A tryptophan on a helix near the end of the target chain is the landmark of this site, lying beside a strand whose backbone edge is open for pairing. The target is translation initiation factor 1A from the Asgard group, and the binder was a 70-residue miniprotein. All talk of binding here rests on computed assessments of predicted structures, with nothing measured.

Target sequence: MGKSKKGQKTSSRRGNNNDEYVRVRLPKEGEVLGVVKQSLGADRLQVRCNDGHTRVVRIPGKYRKRLWCRKNDIVIVMPWYGLQEETRADLVYRYRRNQAEWLEKKGYIKRD

Starting binder: DELIELTISEIMALVERFRRQFGPGATVELFFYKDKNGERMVAIIIEPPGEDKPYYYYYRYREEEEEEQQ

The two are predicted to dock like this:
Amino acid sequence: MGKSKKGQKTSSRRGNNNDEYVRVRLPKEGEVLGVVKQSLGADRLQVRCNDGHTRVVRIPGKYRKRLWCRKNDIVIVMPWYGLQEETRADLVYRYRRNQAEWLEKKGYIKRD
Amino acid sequence: DELIELTISEIMALVERFRRQFGPGATVELFFYKDKNGERMVAIIIEPPGEDKPYYYYYRYREEEEEEQQ
């Protein structure tokens, strides 16, 4: 976590006692929520976004993780503004299972 | 504890107000937890761009709809 070490416990997935609560990052201005429809190979995903567009989403190397995004994962993407913003985006964040469940339950996204 | 109690809808409205206040580059996180007394709490955590220290705003919250997770 590069923001600050004050609020980050560890880079653990579920944390030792984090099951008792949920911490959910919200999209910034310009970022869009989406549902992974399928992997397209070569670090690309087909993502159906909340703004009605389906995009080919690139997984940038700057995170250094090989995120194993599966069908129906919820993600945040940044459209390529000023270029192919309706068809292309970069992956920004992948939600963990409990976070994705929270988002769907509260109506931020529908996985259908 | 003199914290204001908010519904989820009110929390989201506050997030939008904070986005206007802190600018579009700010990262916003919601942290839902229970305090020592078992009271439902939410922290709205805002990290404006270029700042190392986030801002924390704490509220009690209540769920308006009948959620099935309890």
């Amino acid at each position: 976590m590069g923001k600050s070490k004050k609020g980050q416990k560890t880079s653990s997935r579920r944390g030792n006692n984090n099951d008792e609560y949920v911490r959910v990052r919200l999209p910034k201005e310009g970022e869009v929520l989406g549902v992974v429809k399928q992997s397209l190979g070569a670090d690309r995903l087909q993502v159906r976004c909340n703004d009605g567009h389906t995009r080919v989403v690139r997984i940038p190397g700057k995170y250094r993780k090989r995120l194993w995004c599966r069908k129906n994962d919820i993600v945040i993407v940044m459209p390529w503004y000023g270029l192919q913003e309706e068809t292309r985006a970069d992956l920004v964040y992948r939600y963990r299972r409990n976070q994705a469940e929270w988002l769907e339950k509260k109506g931020y996204i529908k996985r259908d | 504890d003199e914290l204001i109690e908010l519904t989820i809808s009110e929390i989201m409205a506050l997030v939008e107000r904070f986005r206007r206040q802190f600018g579009p580059g700010a990262t916003v996180e919601l942290f839902f937890y229970k305090d020592k007394n078992g009271e439902r709490m939410v922290a709205i955590i805002i990290e404006p761009p270029g700042e190392d220290k986030p801002y924390y705003y704490y509220y009690r919250y209540r769920e308006e709809e009948e959620e099935e997770q309890q």

In the starting model, the binder's first strand ran antiparallel to the target's, with binder V28, L30 and F32 making backbone hydrogen bonds to target L26, V24 and V22. Binder F32 also rested on the tryptophan, W102, and binder E29 formed a salt bridge with target R23. From the binder's first helix, M12, V15 and R19 reached target Y108, L26 and P27. Each variant was compared with the parent sequence, the best design up to that point.

The first variant carried P24H and F32V, changing a loop proline that lay against target E29 and the phenylalanine on target W102. Predicted affinity was essentially unchanged, and the parent was kept. In a shifted pose, the histidine still touched target E29, while the valine kept the strand pairing and met target V22 and W102. A smaller nonpolar group apparently could serve here.

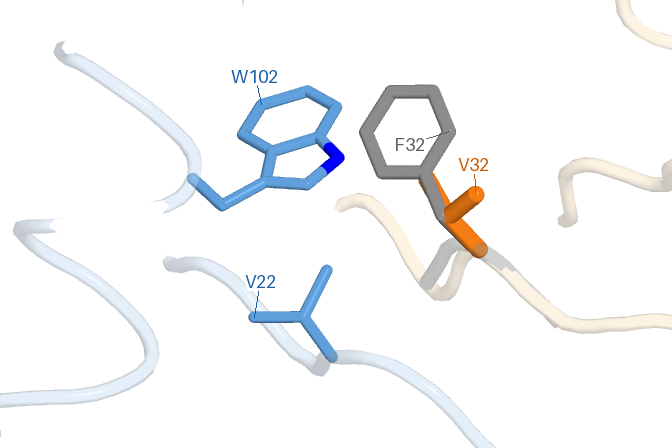
F32V beside target V22 and W102, with the old side chain gray, the new one orange and target residues blue. Each close-up shows one of several predicted models, with close polar atoms joined by dashes; some don't hold up in repeat predictions, and the text doesn't count them.

T27I came with K34R, both on the binder's first strand. The threonine had hydrogen-bonded to target K28, and the lysine had no steady contact. This was a better predicted binder and became the parent sequence. The pose moved, the isoleucine settled against target R25, and the arginine grazed target E20 and Y21. Nonpolar contact along the stem of R25 may have outweighed an exposed hydrogen bond, though either mutation could have been responsible.

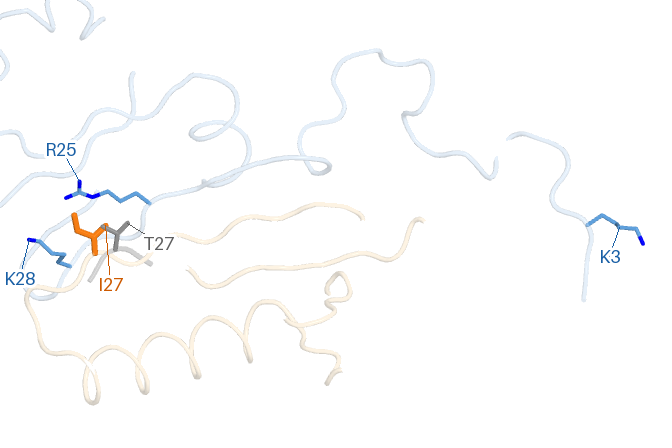
T27I with target K3, R25 and K28.

V15F and R19Y put aromatic rings on the binder's helix, where valine had touched target L26 and arginine had hydrogen-bonded to the backbone of target P27. Predicted affinity fell sharply, and no reliable pose emerged. The rings may have crowded this corner, and tyrosine lacks arginine's flexible reach.

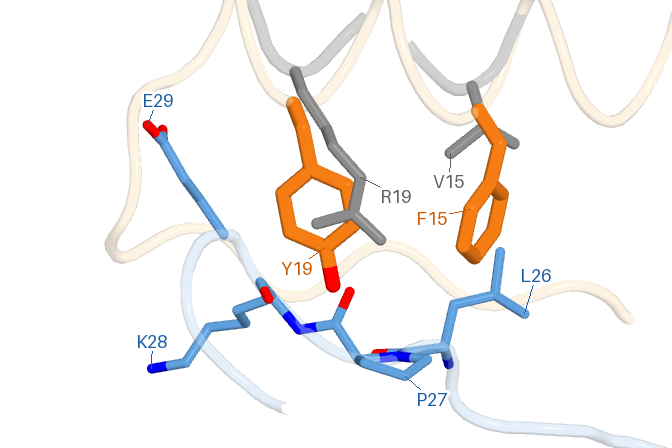
V15F and R19Y overlaid on the parent's pose, with target L26, P27, K28 and E29.

P24D and L30V altered the proline beside target E29 and the strand leucine that paired with target V24 and leaned on L26. The result was a much poorer predicted binder, which could not be placed with confidence. Aspartate might have been repelled by the target's glutamate, and valine may have been too short to fill the leucine's space.

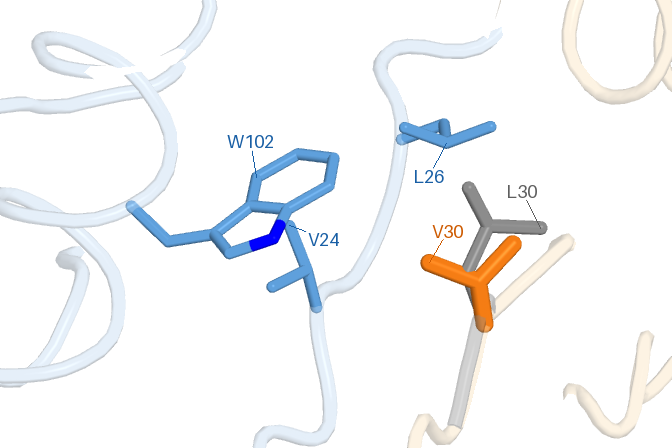
L30V overlaid on the parent's pose, with target V24, L26 and W102.

A26Y enlarged a binder loop residue that brushed target K28, while F32Y added a hydroxyl to the ring now lying on target V22 and W102. Predicted affinity was far lower, and the binding mode was uncertain. Burying a hydroxyl without a partner is costly, although the bulkier loop could also have interfered.

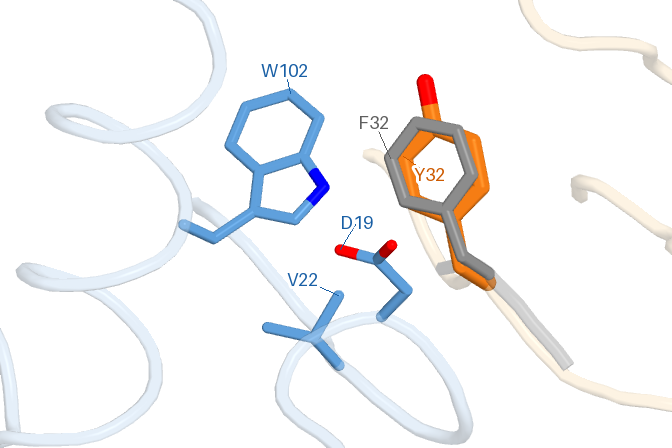
F32Y overlaid on the parent's pose, with target D19, V22 and W102.

In F31N with Y56E, the binder gave up a ring that covered target V22 and R23 and a third-strand tyrosine with no steady target contact. This pair lowered predicted affinity greatly. The pose shifted, with asparagine touching only R23 and glutamate making no lasting contact. Lost packing is one possible cause, and a disturbance of the binder's own sheet is another.

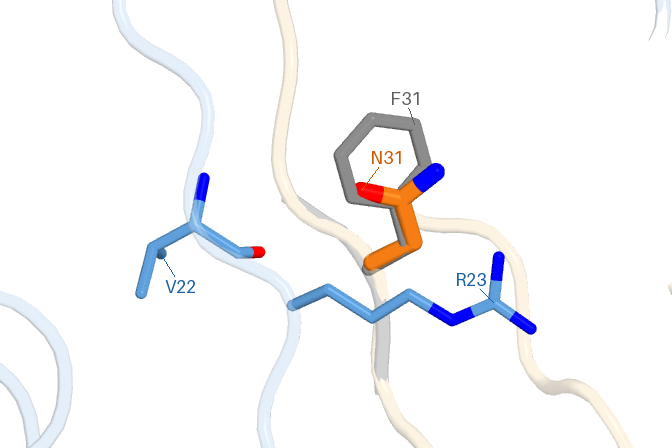
F31N with target V22 and R23, the parent overlaid on the new pose.

E29K reversed the charge of the binder glutamate that bridged to target R23 and lay along V24 and R25. Alongside it, R34W replaced the arginine at the fringe of target E20 and Y21. The variant was a far poorer predicted binder, without a trustworthy pose. A lysine facing two target arginines would probably turn attraction into repulsion.

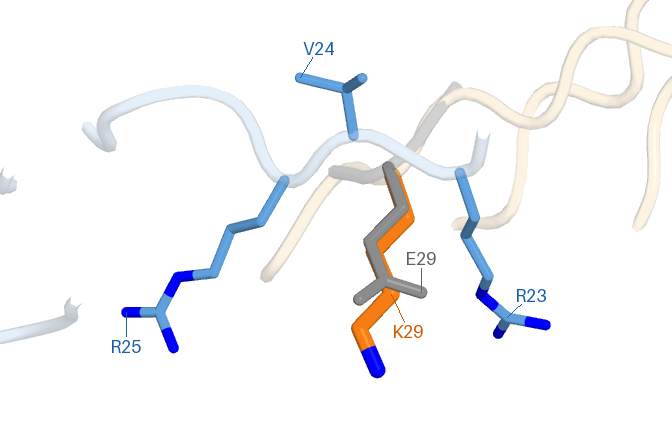
E29K overlaid on the parent's pose, with target R23, V24 and R25.

E29Y changed the same glutamate, together with M12Q at the helix methionine that contacted target L26 and Y108. Predicted affinity dropped steeply. In the altered pose, tyrosine still lay along target R23, V24 and R25 but offered no salt bridge. The glutamine touched only Y108, and binder F32 lost its packing on target V22. Both charge pairing and nonpolar cover seem to have suffered.

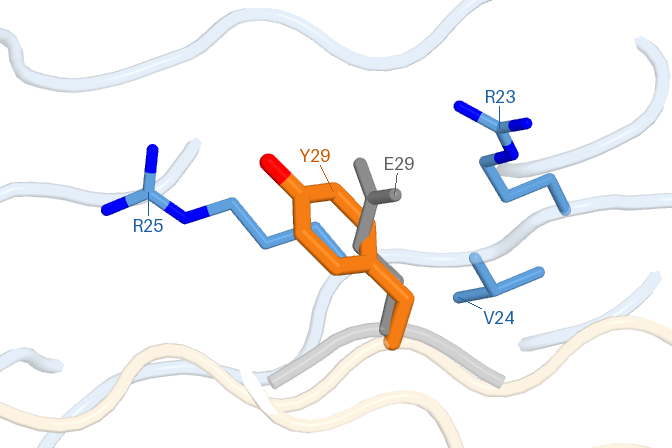
E29Y with target R23, V24 and R25.

L30Y and F31W enlarged neighbors on the binder's pairing strand, the leucine against target L26 and the phenylalanine over target V22 and R23. They gave a much poorer predicted binder with no dependable placement. The extra bulk may have held the two backbones too far apart to pair.

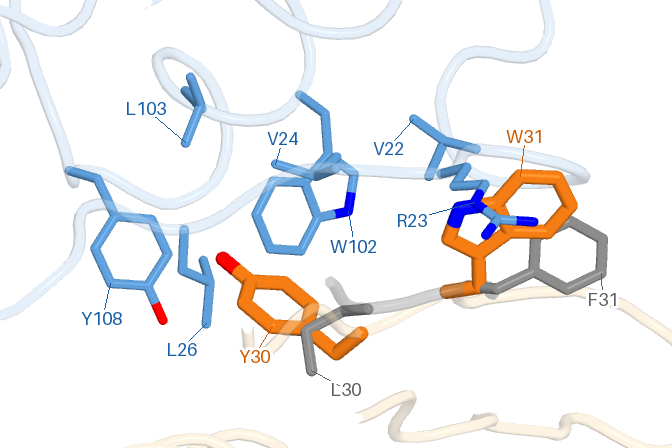
L30Y and F31W overlaid on the parent's pose, with target V22, R23, V24, L26, W102, L103 and Y108.

E29N was combined with F32Y, changing the binder's partner for target R23 and its ring on target V22 and W102. Here predicted affinity was far below the parent's, and the pose was unresolved. Neutral asparagine cannot form a salt bridge, and the tyrosine hydroxyl was again a suspect.

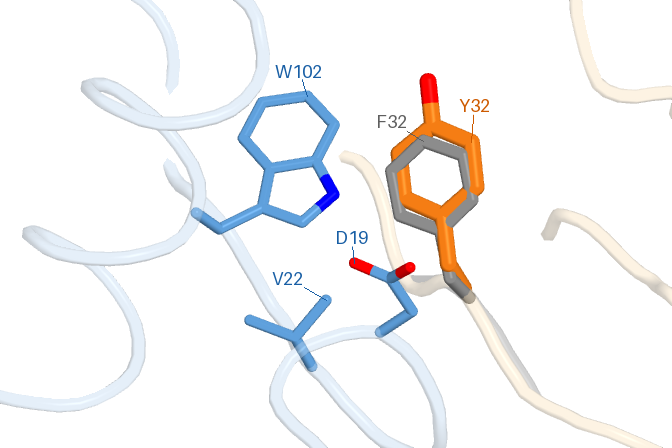
F32Y overlaid on the parent's pose, with target D19, V22 and W102.

R19H and V28S shortened the binder's link to the backbone of target P27 and replaced the valine paired with target L26. Predicted affinity was much lower, with no convincing pose. Histidine may have fallen short of the carbonyl, and serine supports a strand less well than valine does.

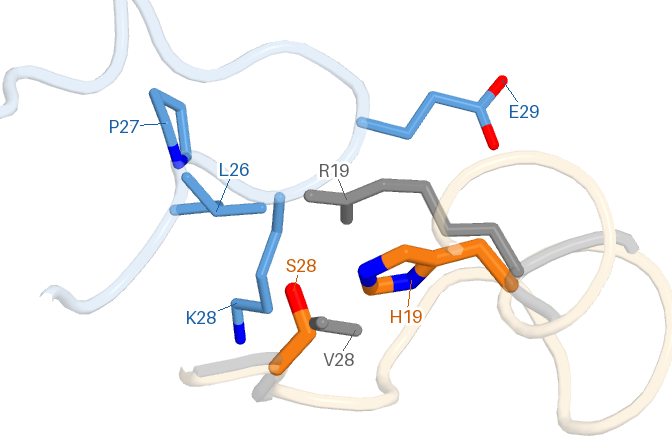
R19H and V28S overlaid on the parent's pose, with target L26, P27, K28 and E29.

R19K and Y33F were conservative mutations of the arginine bonded to target P27 and the binder tyrosine resting on target Y21. The variant proved a far poorer predicted binder. Lysine kept the hydrogen bond and phenylalanine kept the packing, so the contacts did not explain the loss.

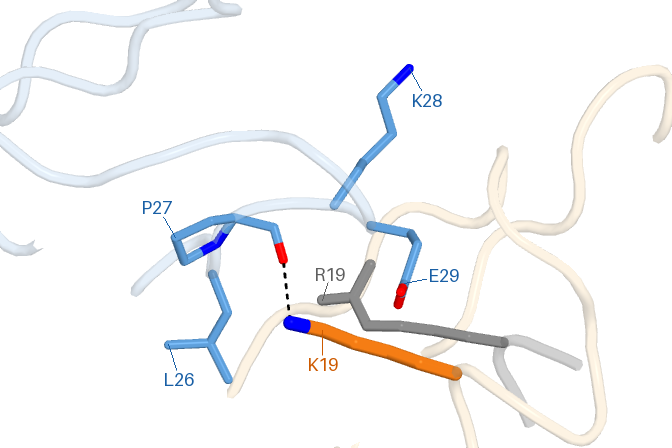
R19K with target L26, P27, K28 and E29.

M12I and G25Y changed the methionine on target L26 and Y108 and a binder loop glycine just within reach of target K28. A large fall in predicted affinity followed. The pose shifted, leaving isoleucine off L26 and only skimming Y108, while tyrosine made no more than a glancing contact with K28. Methionine's length probably mattered, and the loop may also have needed glycine's flexibility.

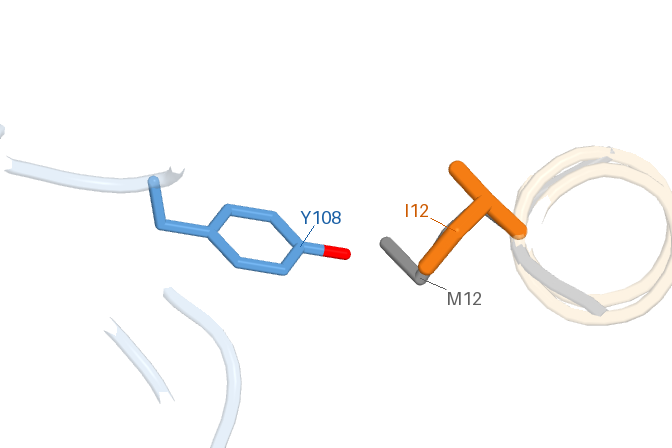
M12I with target Y108, the parent overlaid on the new pose.

L14Q replaced a helix leucine with no steady target contact, and V28I added a carbon to the valine paired with target L26. Predicted affinity was higher, making this the new parent sequence. Isoleucine kept the backbone bond, glutamine stayed clear of the target, and the shifted pose no longer held binder E63 close to target D19. Relief of that repulsion may have helped, as might better packing within the binder, but the two mutations were not separated.

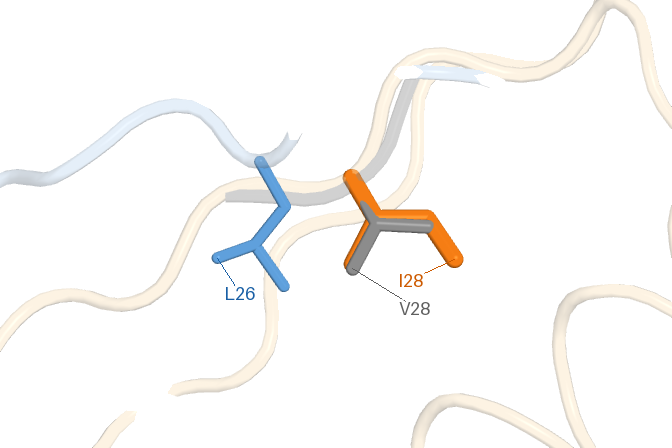
V28I with target L26, the previous parent overlaid on the new pose.

I28L and L30Y then changed the binder residues paired with target L26 and V24. This made a much poorer predicted binder, whose position on the target was uncertain. Leucine lacks the branch next to the backbone that suits valine and isoleucine to strands, and tyrosine may again have been too large at position 30.

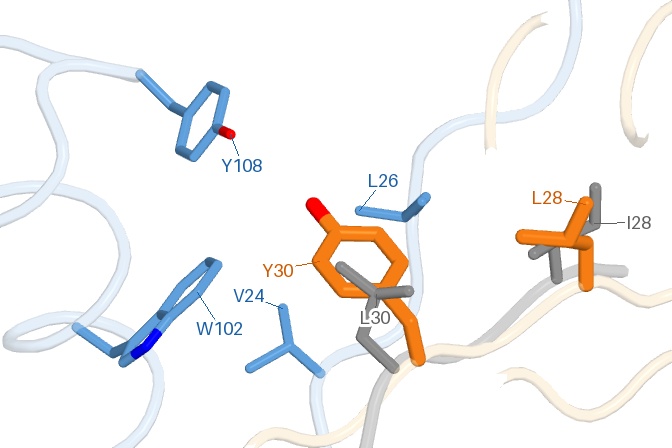
I28L and L30Y overlaid on the parent's pose, with target V24, L26, W102 and Y108.

F31Q and Y57M replaced the ring over target V22 and R23 and a third-strand tyrosine that had no steady contact. Predicted affinity was lower. Glutamine touched only R23, methionine found no lasting partner, and the pose moved so that binder I45 also met R23. As with asparagine, a neutral amide may have given too little in return for the ring.

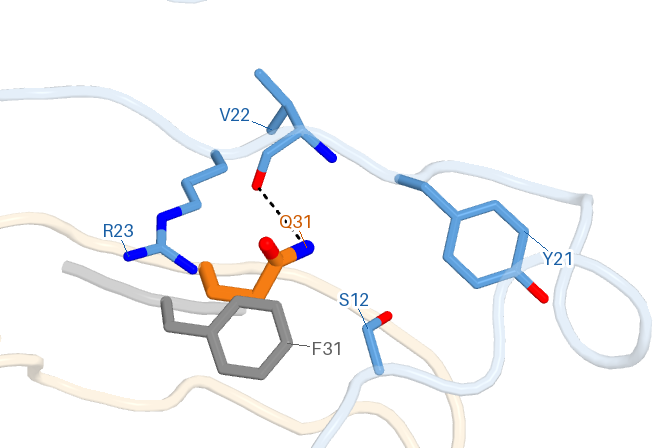
F31Q with target S12, Y21, V22 and R23.

A26M and L30K lengthened the binder alanine near target K28 and put a charge in place of the leucine on target L26. Predicted affinity came out far lower, and no pose could be trusted. Lysine would probably be poorly accommodated among the nonpolar side chains around position 30.

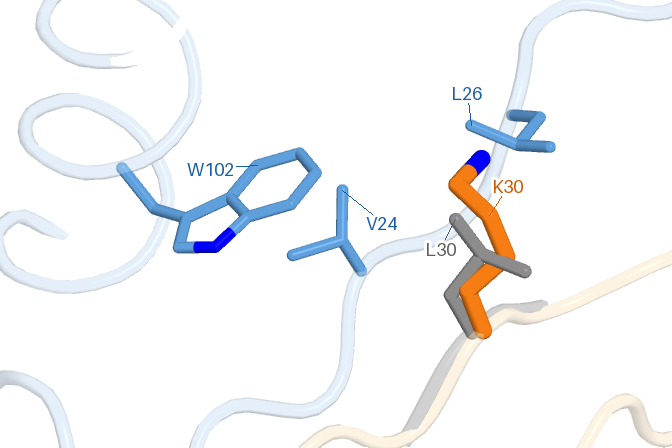
L30K overlaid on the parent's pose, with target V24, L26 and W102.

E2Y, near the binder's N-terminus and without steady target contact, accompanied F32Y at the ring on target V22 and W102. The outcome was a far poorer predicted binder with an ill-defined pose. F32Y had now fared this way with three different partners, which pointed to the hydroxyl, although it was never tested alone.

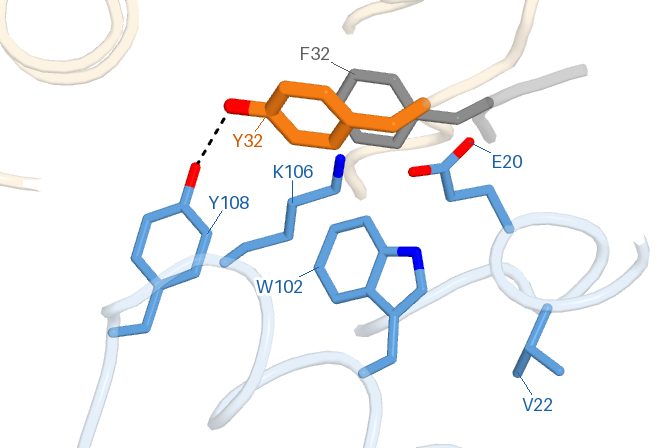
F32Y overlaid on the parent's pose, with target E20, V22, W102, K106 and Y108.

I8D and F31D introduced two acids, replacing a helix isoleucine that grazed target Y108 and the phenylalanine over target V22 and R23. Predicted affinity rose, and the variant became the parent sequence. In the shifted pose, binder D8 formed a salt bridge with target K106, and binder D31 and I45 lay against target R23. Binder E29 lost its packing on R23 but kept the salt bridge. Negative charge near that arginine may have offered what the amides could not, though the gain could equally have come from D8.

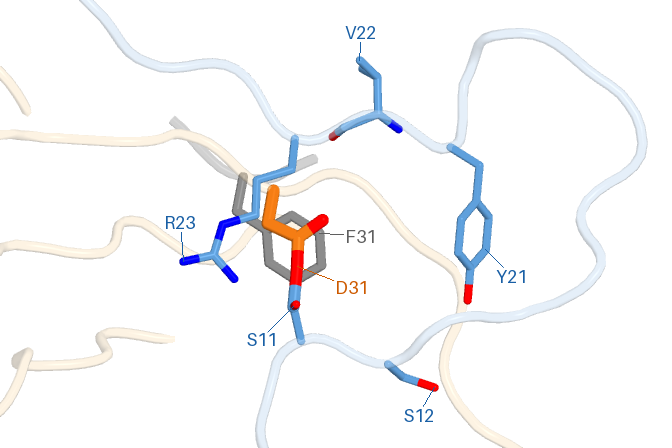
F31D with target S11, S12, Y21, V22 and R23.

That variant was the best overall, a far better predicted binder than the start, with a confidently modelled interface. It carried I8D, L14Q, T27I, V28I, F31D and K34R.

Final binder: DELIELTDSEIMAQVERFRRQFGPGAIIELDFYRDKNGERMVAIIIEPPGEDKPYYYYYRYREEEEEEQQ

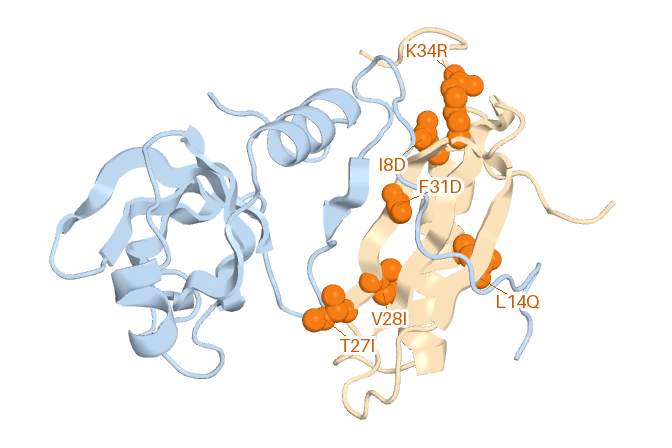
The final complex, with the target pale blue, the binder pale orange and the side chains that differ from the start as orange spheres.

The predictions favor a binder that pairs its strand with target V22, V24 and L26, using isoleucine at binder position 28, leucine at 30 and a nonpolar residue at 32, where phenylalanine or valine met target W102. They favor keeping binder M12 and V15 over target L26, with the methionine also reaching Y108, along with binder R19 at the backbone of target P27 and binder Y33 on target Y21.

Around that core, the models favor acids facing the target's basic side chains. Binder E29 and D31 sat at target R23, while binder D8 and E63 bridged to target K106, which also hydrogen-bonded to binder Y61. Binder I27 supplied nonpolar contact along target R25 and K28. Since every mutation came in a pair, individual preferences remain inferences, but the predictions argue against tyrosine at binder position 32, smaller, bulkier or charged replacements at 30, loss of the acid at 29, and large side chains at loop positions 25 and 26.